# Designing a minibinder for a histidine kinase/HSP90-like ATPase domain

The target was a histidine kinase/HSP90-like ATPase domain-containing protein from unclassified Eubacteriales.

Target sequence: MSNNTIKLSLPLNPAYVSTIRLTSSSISERMNFNVSEVEDIKTAISETATYIINSCNPQHCSSFDVTFKMEAEKLFVDILIPTACSDFLESQDNMSLIMIKGCMNEFKVDKDKLNNVTNIHLMKLKG

Starting binder sequence: MTLEEFEERIAEILALSRKGYSADEVIEALFRFFEANADSFDPSDPLYRQYRRVERLYRRHRR

In silico complex, binder last:
């Protein structure tokens, strides 16, 4: 199917923030993002993971799924959490969310209450 | 300025996002605040790390 997709499922545990950060670095370097862009991608994705880990109630969520989709000039990152765990994404006066939005070209949240799935979409465009 | 005063001013700047300001506009305001007060903290201060992160984003998004 797609050779351009990498998927991770990570526990809600701070120990694994380094795993997603290193994966982000490897993918973005292989796609030839410049040094600044690599740092933005690493920052945004590790901040998002940390924010999820610190904000989700472990009784409602034990893990989260990350999908990296690599297209010619774009890296897409989609992070899935249960909608029941997604209320923290509604704040707009949070330092973490401001920094994440500043690092990426796109940041979008799609909530699906019917299926209890919220998708956090991030995109970085090669400059 | 005390740490408490810094935190209050940062919270006020972050609240601009509730008023419809873009992430880039909030980052610029944070950078201006940190730069104006850079002499108030040193490299060992947790605020210095935040200042450097904000500075990096501000400088790359100048267009």
């Amino acid at each position: 199917m797609s050779n351009n997709t990498i998927k991770l499922s990570l526990p809600l545990n701070p120990a694994y923030v380094s795993t997603i950060r290193l994966t982000s670095s490897s993918i973005s370097e292989r796609m030839n993002f410049n040094v600044s862009e690599v740092e933005d991608i690493k920052t945004a994705i590790s901040e998002t993971a940390t924010y999820i880990i610190n904000s989700c109630n472990p009784q409602h969520c034990s893990s989260f799924d990350v999908t990296f989709k690599m297209e010619a000039e774009k890296l897409f990152v989609d992070i899935l959490i249960p909608t029941a765990c997604s209320d923290f994404l509604e704040s707009q006066d949070n330092m973490s969310l401001i920094m994440i939005k500043g690092c990426m070209n796109e940041f979008k949240v799609d909530k699906d209450k019917l299926n209890n799935v919220t998708n956090i979409h991030l995109m970085k465009l090669k400059g | 300025m005390t740490l408490e005063e810094f935190e209050e001013r940062i919270a006020e700047i972050l609240a601009l996002s509730r008023k419809g300001y873009s992430a880039d506009e909030v980052i610029e305001a944070l950078f201006r605040f940190f730069e104006a007060n850079a002499d108030s903290f040193d490299p060992s201060d947790p605020l210095y790390r935040q200042y450097r992160r904000v500075e990096r984003l501000y400088r790359r998004h100048r267009r």

Nothing here was measured experimentally: all structures and effects on binding were computational predictions.

## Helix 3 and the target's methionines

The first variant carried p.Leu57Met in binder helix 3, where leucine had rested against target Met99 and Cys103. Predicted affinity was lowered relative to the starting design, which remained the template, the best design so far and the basis for further edits. Methionine kept both contacts and also reached target Gly102, so its longer, more flexible chain may have fitted less comfortably despite touching more.

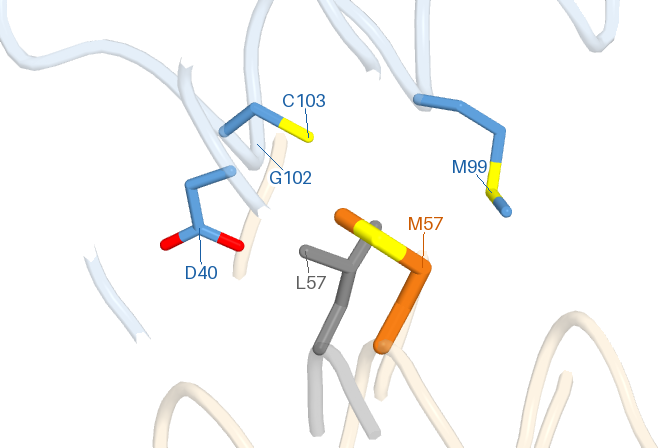
The p.Leu57Met edit, with the old side chain gray, the new one orange, and target Asp40, Met99, Gly102 and Cys103 blue. Throughout, dashed lines are the polar contacts of just the one model drawn; the text goes by what most predictions agree on, which may be fewer bonds.

The next variant combined p.Leu14Ser in helix 1 with p.Gln50Glu and p.Arg53Phe in helix 3. Binder Leu14 had lain against target Asp93, Asn94, Met95 and Ile98, Gln50 had grazed target Met95, and Arg53 had formed a salt bridge with target Glu47. With these edits, predicted affinity fell sharply, and the binder could not be placed reliably. Losing leucine's nonpolar bulk was a plausible cause, though no edit was isolated.

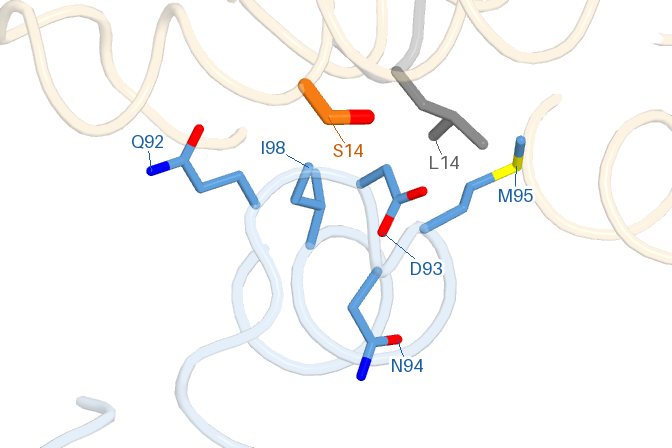
The p.Leu14Ser edit beside target Gln92, Asp93, Asn94, Met95 and Ile98.

The edit p.Leu57Val shortened the leucine facing target Met99 and Cys103. It made the design a far better predicted binder and was carried forward. Valine touched only target Cys103, while binder Gln50 settled against target Met95 and binder Arg60 gained a hydrogen bond to target Thr43. A compact side chain probably let helix 3 sit more favorably.

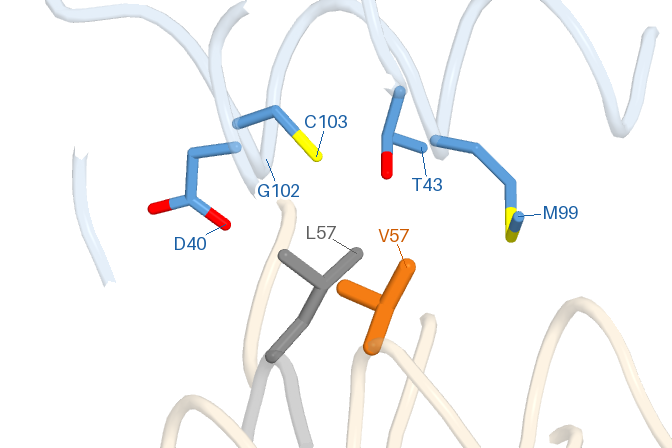
The p.Leu57Val edit with target Asp40, Thr43, Met99, Gly102 and Cys103.

The edits p.Arg18Gln, p.Phe34Gly and p.Val54Phe spanned the three helices. Binder Arg18 had touched target Gln92 and paired with target Asp93, while binder Phe34 and Val54 had both met target Met95. This variant was predicted to bind far worse and yielded no dependable complex. A lost charge, a cavity at position 34 or crowding at 54 could each have contributed.

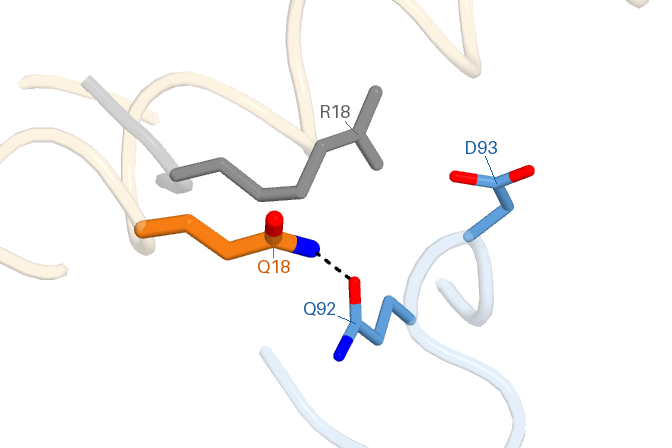
The p.Arg18Gln edit near target Gln92 and Asp93.

Next, p.Gln50Asp replaced the helix 3 glutamine lying against target Met95. This edit within the binding region favored predicted binding and joined the template. Aspartate lay against the same methionine, so the contacts did not explain the gain, although its shorter length or negative charge may have mattered.

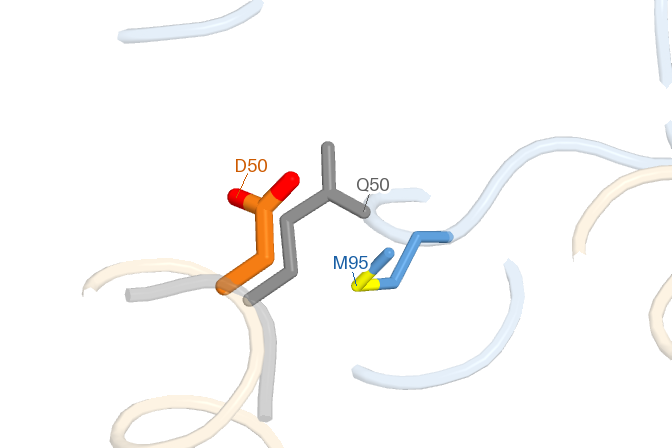
The p.Gln50Asp edit next to target Met95.

## Helix 1 and the charged positions

One variant brought together p.Glu4Ala, p.Ser17His and p.Arg62Asn. Binder Ser17, in helix 1, had only brushed target Gln92 and Ile98, while binder Glu4 and Arg62 had made no lasting contact. Predicted affinity was raised, and all three edits entered the template. Histidine rested on target Ile98, and the other two positions stayed off the interface. The ring may have covered the isoleucine better, but the gain could not be assigned to one edit.

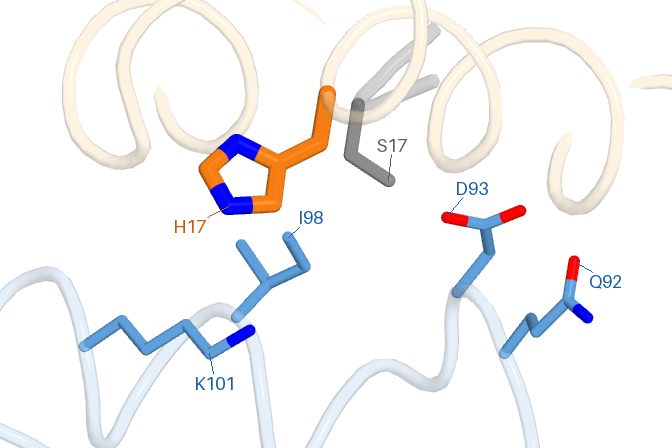
The p.Ser17His edit with target Gln92, Asp93, Ile98 and Lys101.

The edit p.Glu12Arg reversed the charge of a helix 1 residue that had no regular partner on the target. With it, computed affinity fell steeply. Arginine found no partner either, leaving the loss unexplained by contacts. A changed charge balance within the binder was one possibility.

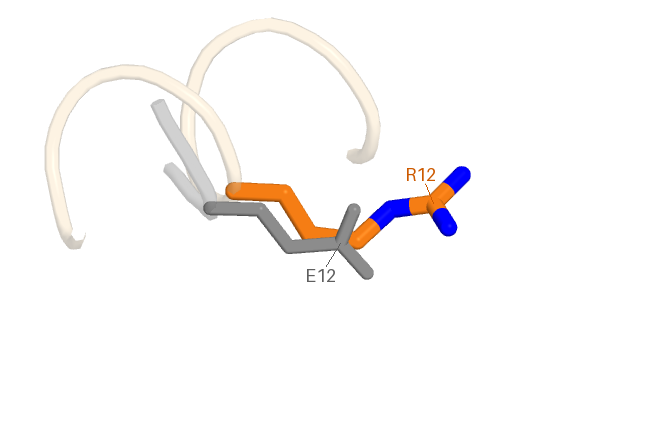
The p.Glu12Arg edit, with no target residue near enough to draw.

In helix 3, p.Arg60Lys replaced an arginine that had lain along target Ser36, Glu39 and Asp40, forming a salt bridge to Asp40 and a hydrogen bond to target Thr43. The edit made the design a far poorer predicted binder than the template. Lysine kept the salt bridge and the Ser36 contact but lost the rest, while binder Ile27 gained contact with target Met99. Charge alone apparently could not replace arginine's broad, hydrogen-bonding guanidinium group.

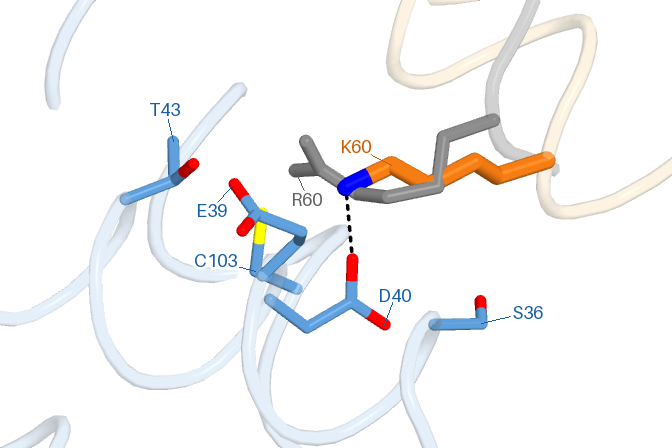
The p.Arg60Lys edit among target Ser36, Glu39, Asp40 and Thr43.

The edits p.Arg18Gln, p.Arg53Glu and p.Arg56Val replaced three binder arginines. Arg18 had paired with target Asp93, and Arg56 had lacked a stable contact. Arg53 had paired with target Glu47, hydrogen-bonded to target Ser96 and leaned on target Met99. The variant was expected to bind far worse, and its placement was uncertain. Removing positive charge near an acidic surface, and putting glutamate near Glu47, probably hurt, though the effects could not be separated.

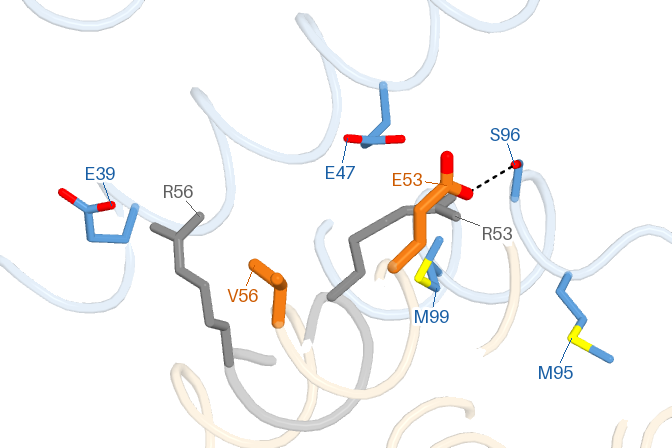
The p.Arg53Glu and p.Arg56Val edits with target Glu39, Glu47, Met95, Ser96 and Met99.

## Around the turn between helices 1 and 2

The edit p.Ser22Thr altered a binder loop residue with no persistent target contact. It had a neutral influence on predicted binding and was not retained. Threonine also stayed clear of the target, so its extra methyl group probably had little to act on.

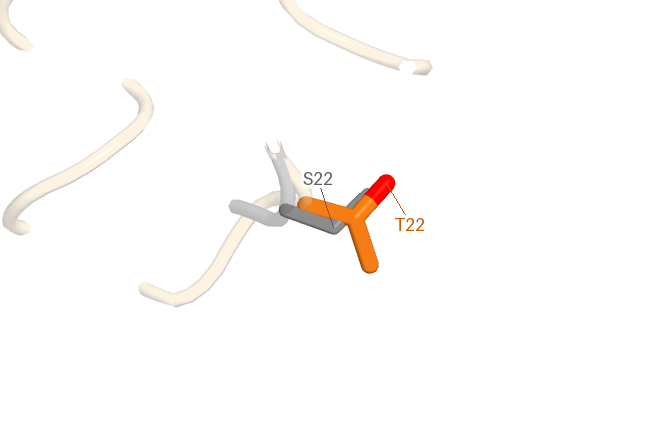
The p.Ser22Thr edit, with no target residue close enough to show.

In helix 2, p.Ala23Gly removed the methyl group of an alanine that had touched target Lys101. Predicted affinity was greatly lowered. Glycine lost that contact and only skimmed target Ile98. Both the missing packing and glycine's tendency to destabilize helices may have contributed.

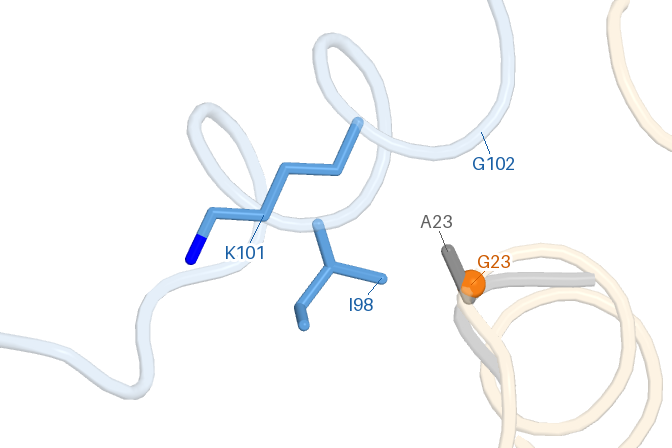
The p.Ala23Gly edit beside target Ile98, Lys101 and Gly102.

The edit p.Lys19Ala trimmed a helix 1 lysine that had not consistently engaged the target. Computed affinity stayed about where it was, and the template was unchanged. Alanine made no lasting contact either, suggesting that the lysine's length and charge were dispensable.

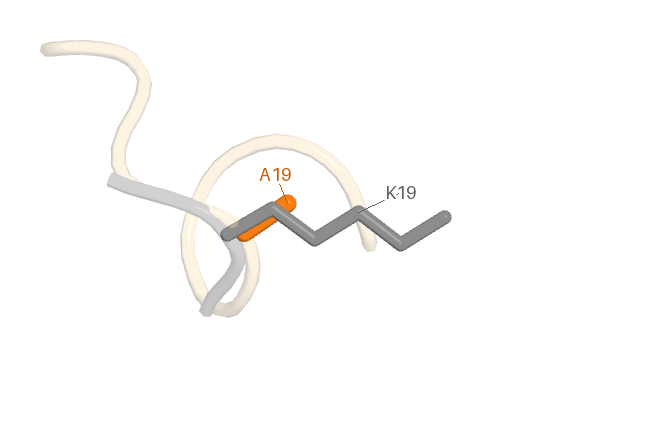
The p.Lys19Ala edit, with no target residue within drawing range.

Nearby, p.His17Tyr exchanged the ring resting on target Ile98 for a larger one. It made the design a roughly equivalent predicted binder, so histidine stayed. Tyrosine kept the Ile98 contact and extended to target Lys101. Either ring seemed sufficient to cover the isoleucine, with little benefit from the added reach.

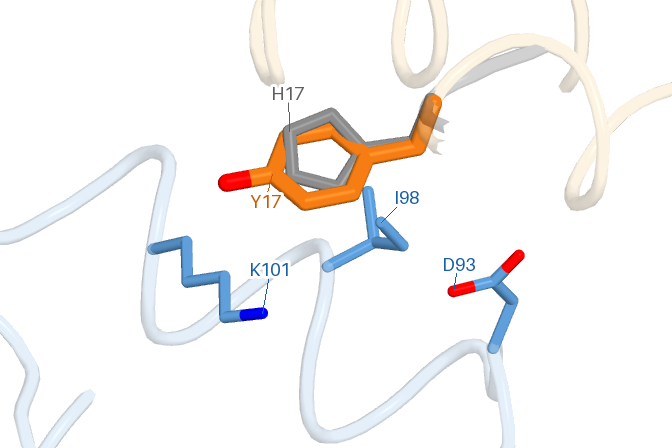
The p.His17Tyr edit near target Asp93, Ile98 and Lys101.

## From target Met95 to the acidic helix

Another variant combined p.Ala15Val, p.Phe34Tyr and p.Asp50Glu. Binder Ala15 had just reached target Asp93, while binder Phe34 and Asp50 had pressed against target Met95. The variant was predicted to bind far worse. Val15 remained marginal, Tyr34 and Glu50 only grazed the methionine, and binder Val54 lost its packing there too. A looser enclosure of Met95 was the likely reason, although no single edit could be blamed.

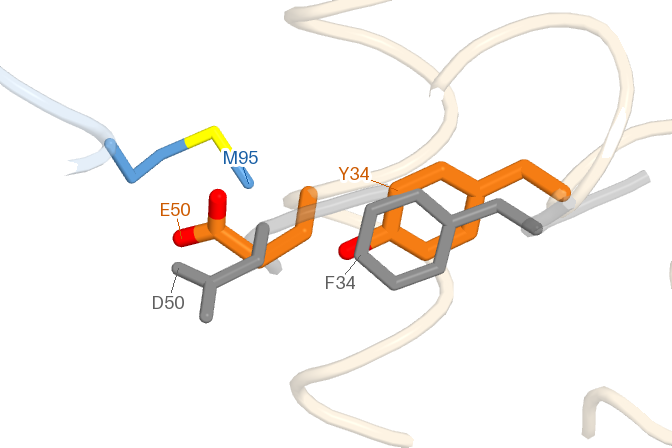
The p.Asp50Glu and p.Phe34Tyr edits around target Met95.

Tried alone, p.Arg53Phe replaced the arginine that had engaged target Glu47, Ser96 and Met99. Its influence on predicted binding was about neutral, and the template kept arginine. Phenylalanine lay against target Thr43, Glu47 and Met99, while binder Ile27 gained contact with target Met99 and binder Val54 lost target Met95. Broader packing may have offset the lost salt bridge and hydrogen bond. This suggested that the earlier loss with p.Leu14Ser and p.Gln50Glu was not due to phenylalanine alone, though the template had since changed.

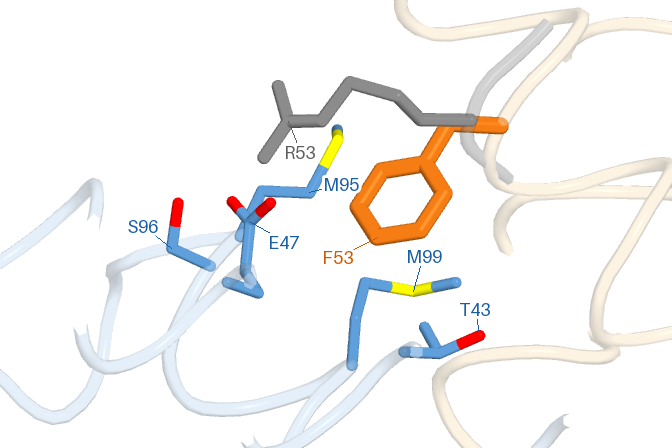
The p.Arg53Phe edit with target Thr43, Glu47, Met95, Ser96 and Met99.

The edit p.Val57Met lengthened the side chain sitting on target Cys103. Relative to the template, predicted affinity was lowered. Methionine again reached target Met99, Gly102 and Cys103, but binder Arg53 lost its hydrogen bond to target Ser96. Having trailed both leucine and valine, methionine was probably too long to fit without disturbing its neighbors.

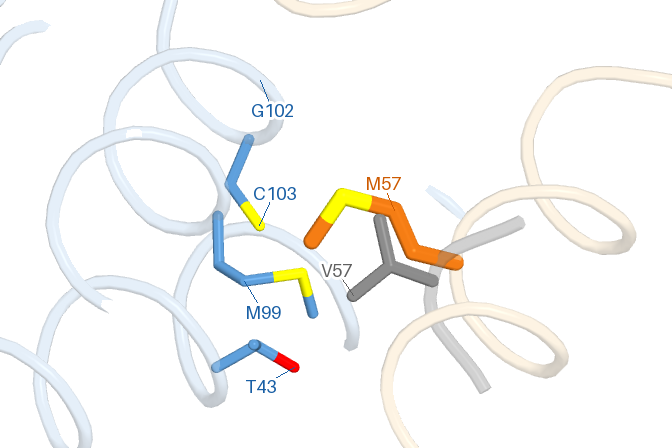
The p.Val57Met edit beside target Thr43, Met99, Gly102 and Cys103.

The edits p.Ile27Val, p.Arg53Leu and p.Arg56Tyr came together. Binder Ile27, in helix 2, had touched target Ile98, Arg53 had contacted target Glu47, Ser96 and Met99, and Arg56 had had no regular partner. With these edits, predicted affinity fell sharply, and no trustworthy bound arrangement emerged. Thinner coverage of Ile98, uncompensated loss of polar bonds at position 53 or a bulky ring at 56 were all possible causes.

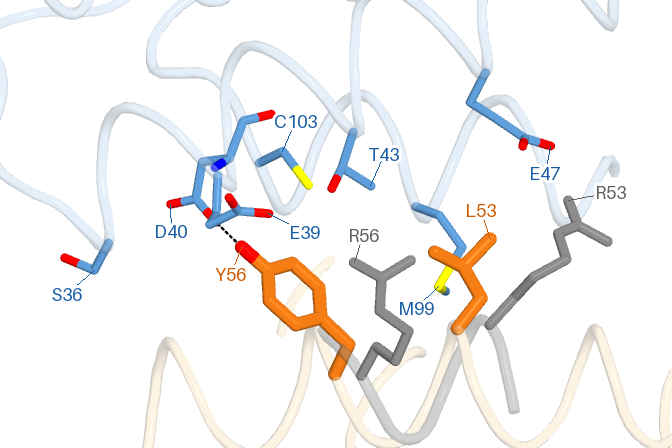
The p.Arg53Leu and p.Arg56Tyr edits with target residues including Asp40, Thr43, Glu47 and Met99.

The edit p.Arg60Tyr put a ring where arginine had engaged target Ser36, Glu39, Asp40 and Thr43. It made the design a far poorer predicted binder. Tyrosine formed a backbone hydrogen bond with Ser36 and touched Glu39, but the Asp40 salt bridge and Thr43 hydrogen bond were gone. Together with the lysine result, this suggested that the site needed both positive charge and arginine's hydrogen-bonding geometry.

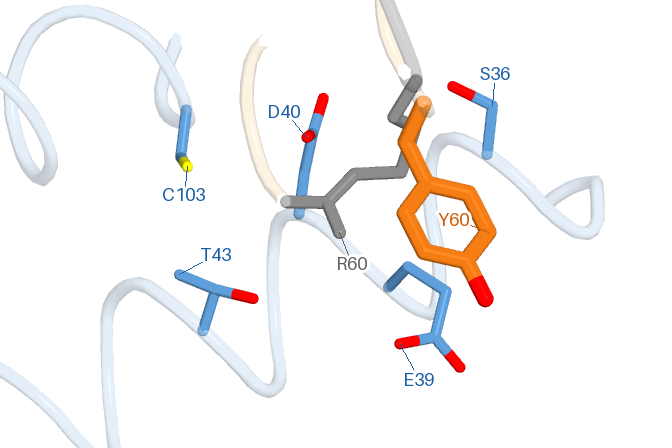
The p.Arg60Tyr edit among target Ser36, Glu39, Asp40 and Thr43.

The edit p.Arg53Ser placed a small polar residue where arginine had spanned target Glu47, Ser96 and Met99. This variant was expected to bind far worse. Serine retained only the Met99 contact, apparently offering neither arginine's polar reach nor phenylalanine's compensating surface.

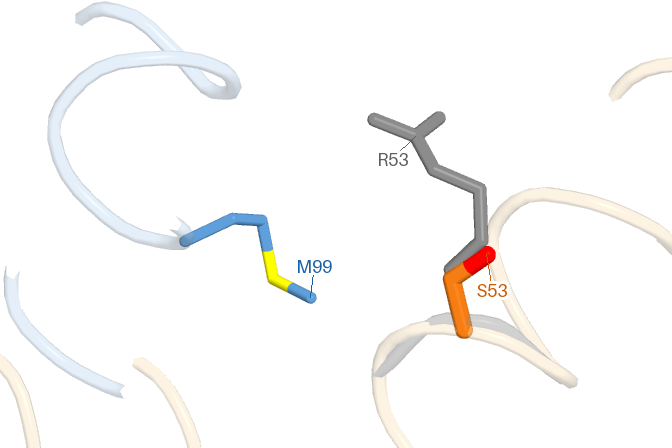
The p.Arg53Ser edit near target Met99, with the old binder superimposed on the new pose.

## The whole interface

The best design overall carried p.Glu4Ala, p.Ser17His, p.Gln50Asp, p.Leu57Val and p.Arg62Asn. It was predicted to bind far better than the starting design, and its interface was modelled with confidence.

Final binder sequence: MTLAEFEERIAEILALHRKGYSADEVIEALFRFFEANADSFDPSDPLYRDYRRVERVYRRHNR

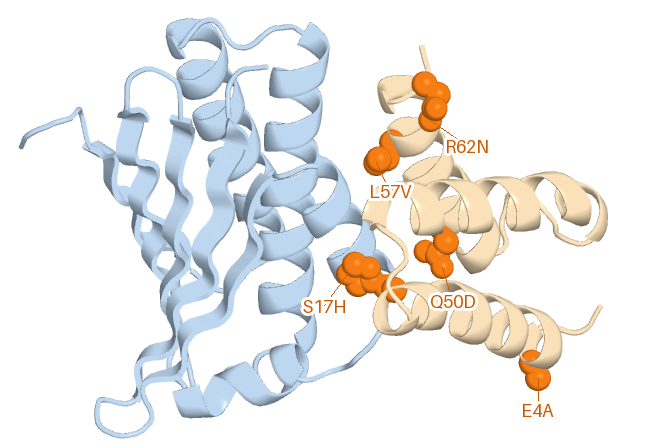
The whole final complex, with the target pale blue, the binder pale orange and side chains that differ from the start as orange spheres.

The predictions favored a largely nonpolar face around target Met95 and Ile98. Binder Leu14 touched both, Leu30, Phe34, Asp50 and Val54 surrounded the methionine, and His17, Val26 and Ile27 covered the isoleucine. At the edge, binder Arg18 paired with target Asp93. Several of these roles rested on modelled contacts rather than isolated edits. Single edits supported aspartate over glutamine at binder position 50, either histidine or tyrosine at 17, and alanine over glycine at 23, against target Lys101.

Along helix 3, the predictions favored a compact valine at 57 against target Cys103 and a large residue at 53, either arginine or phenylalanine, across target Glu47 and Met99. They favored arginine at 60 for target Asp40 and Thr43, with binder His61 also bonding to Asp40. The choices to avoid were methionine at 57, serine at 53, lysine or tyrosine at 60, glycine at 23 and arginine at 12, along with combinations that stripped several arginines or loosened the packing around target Met95.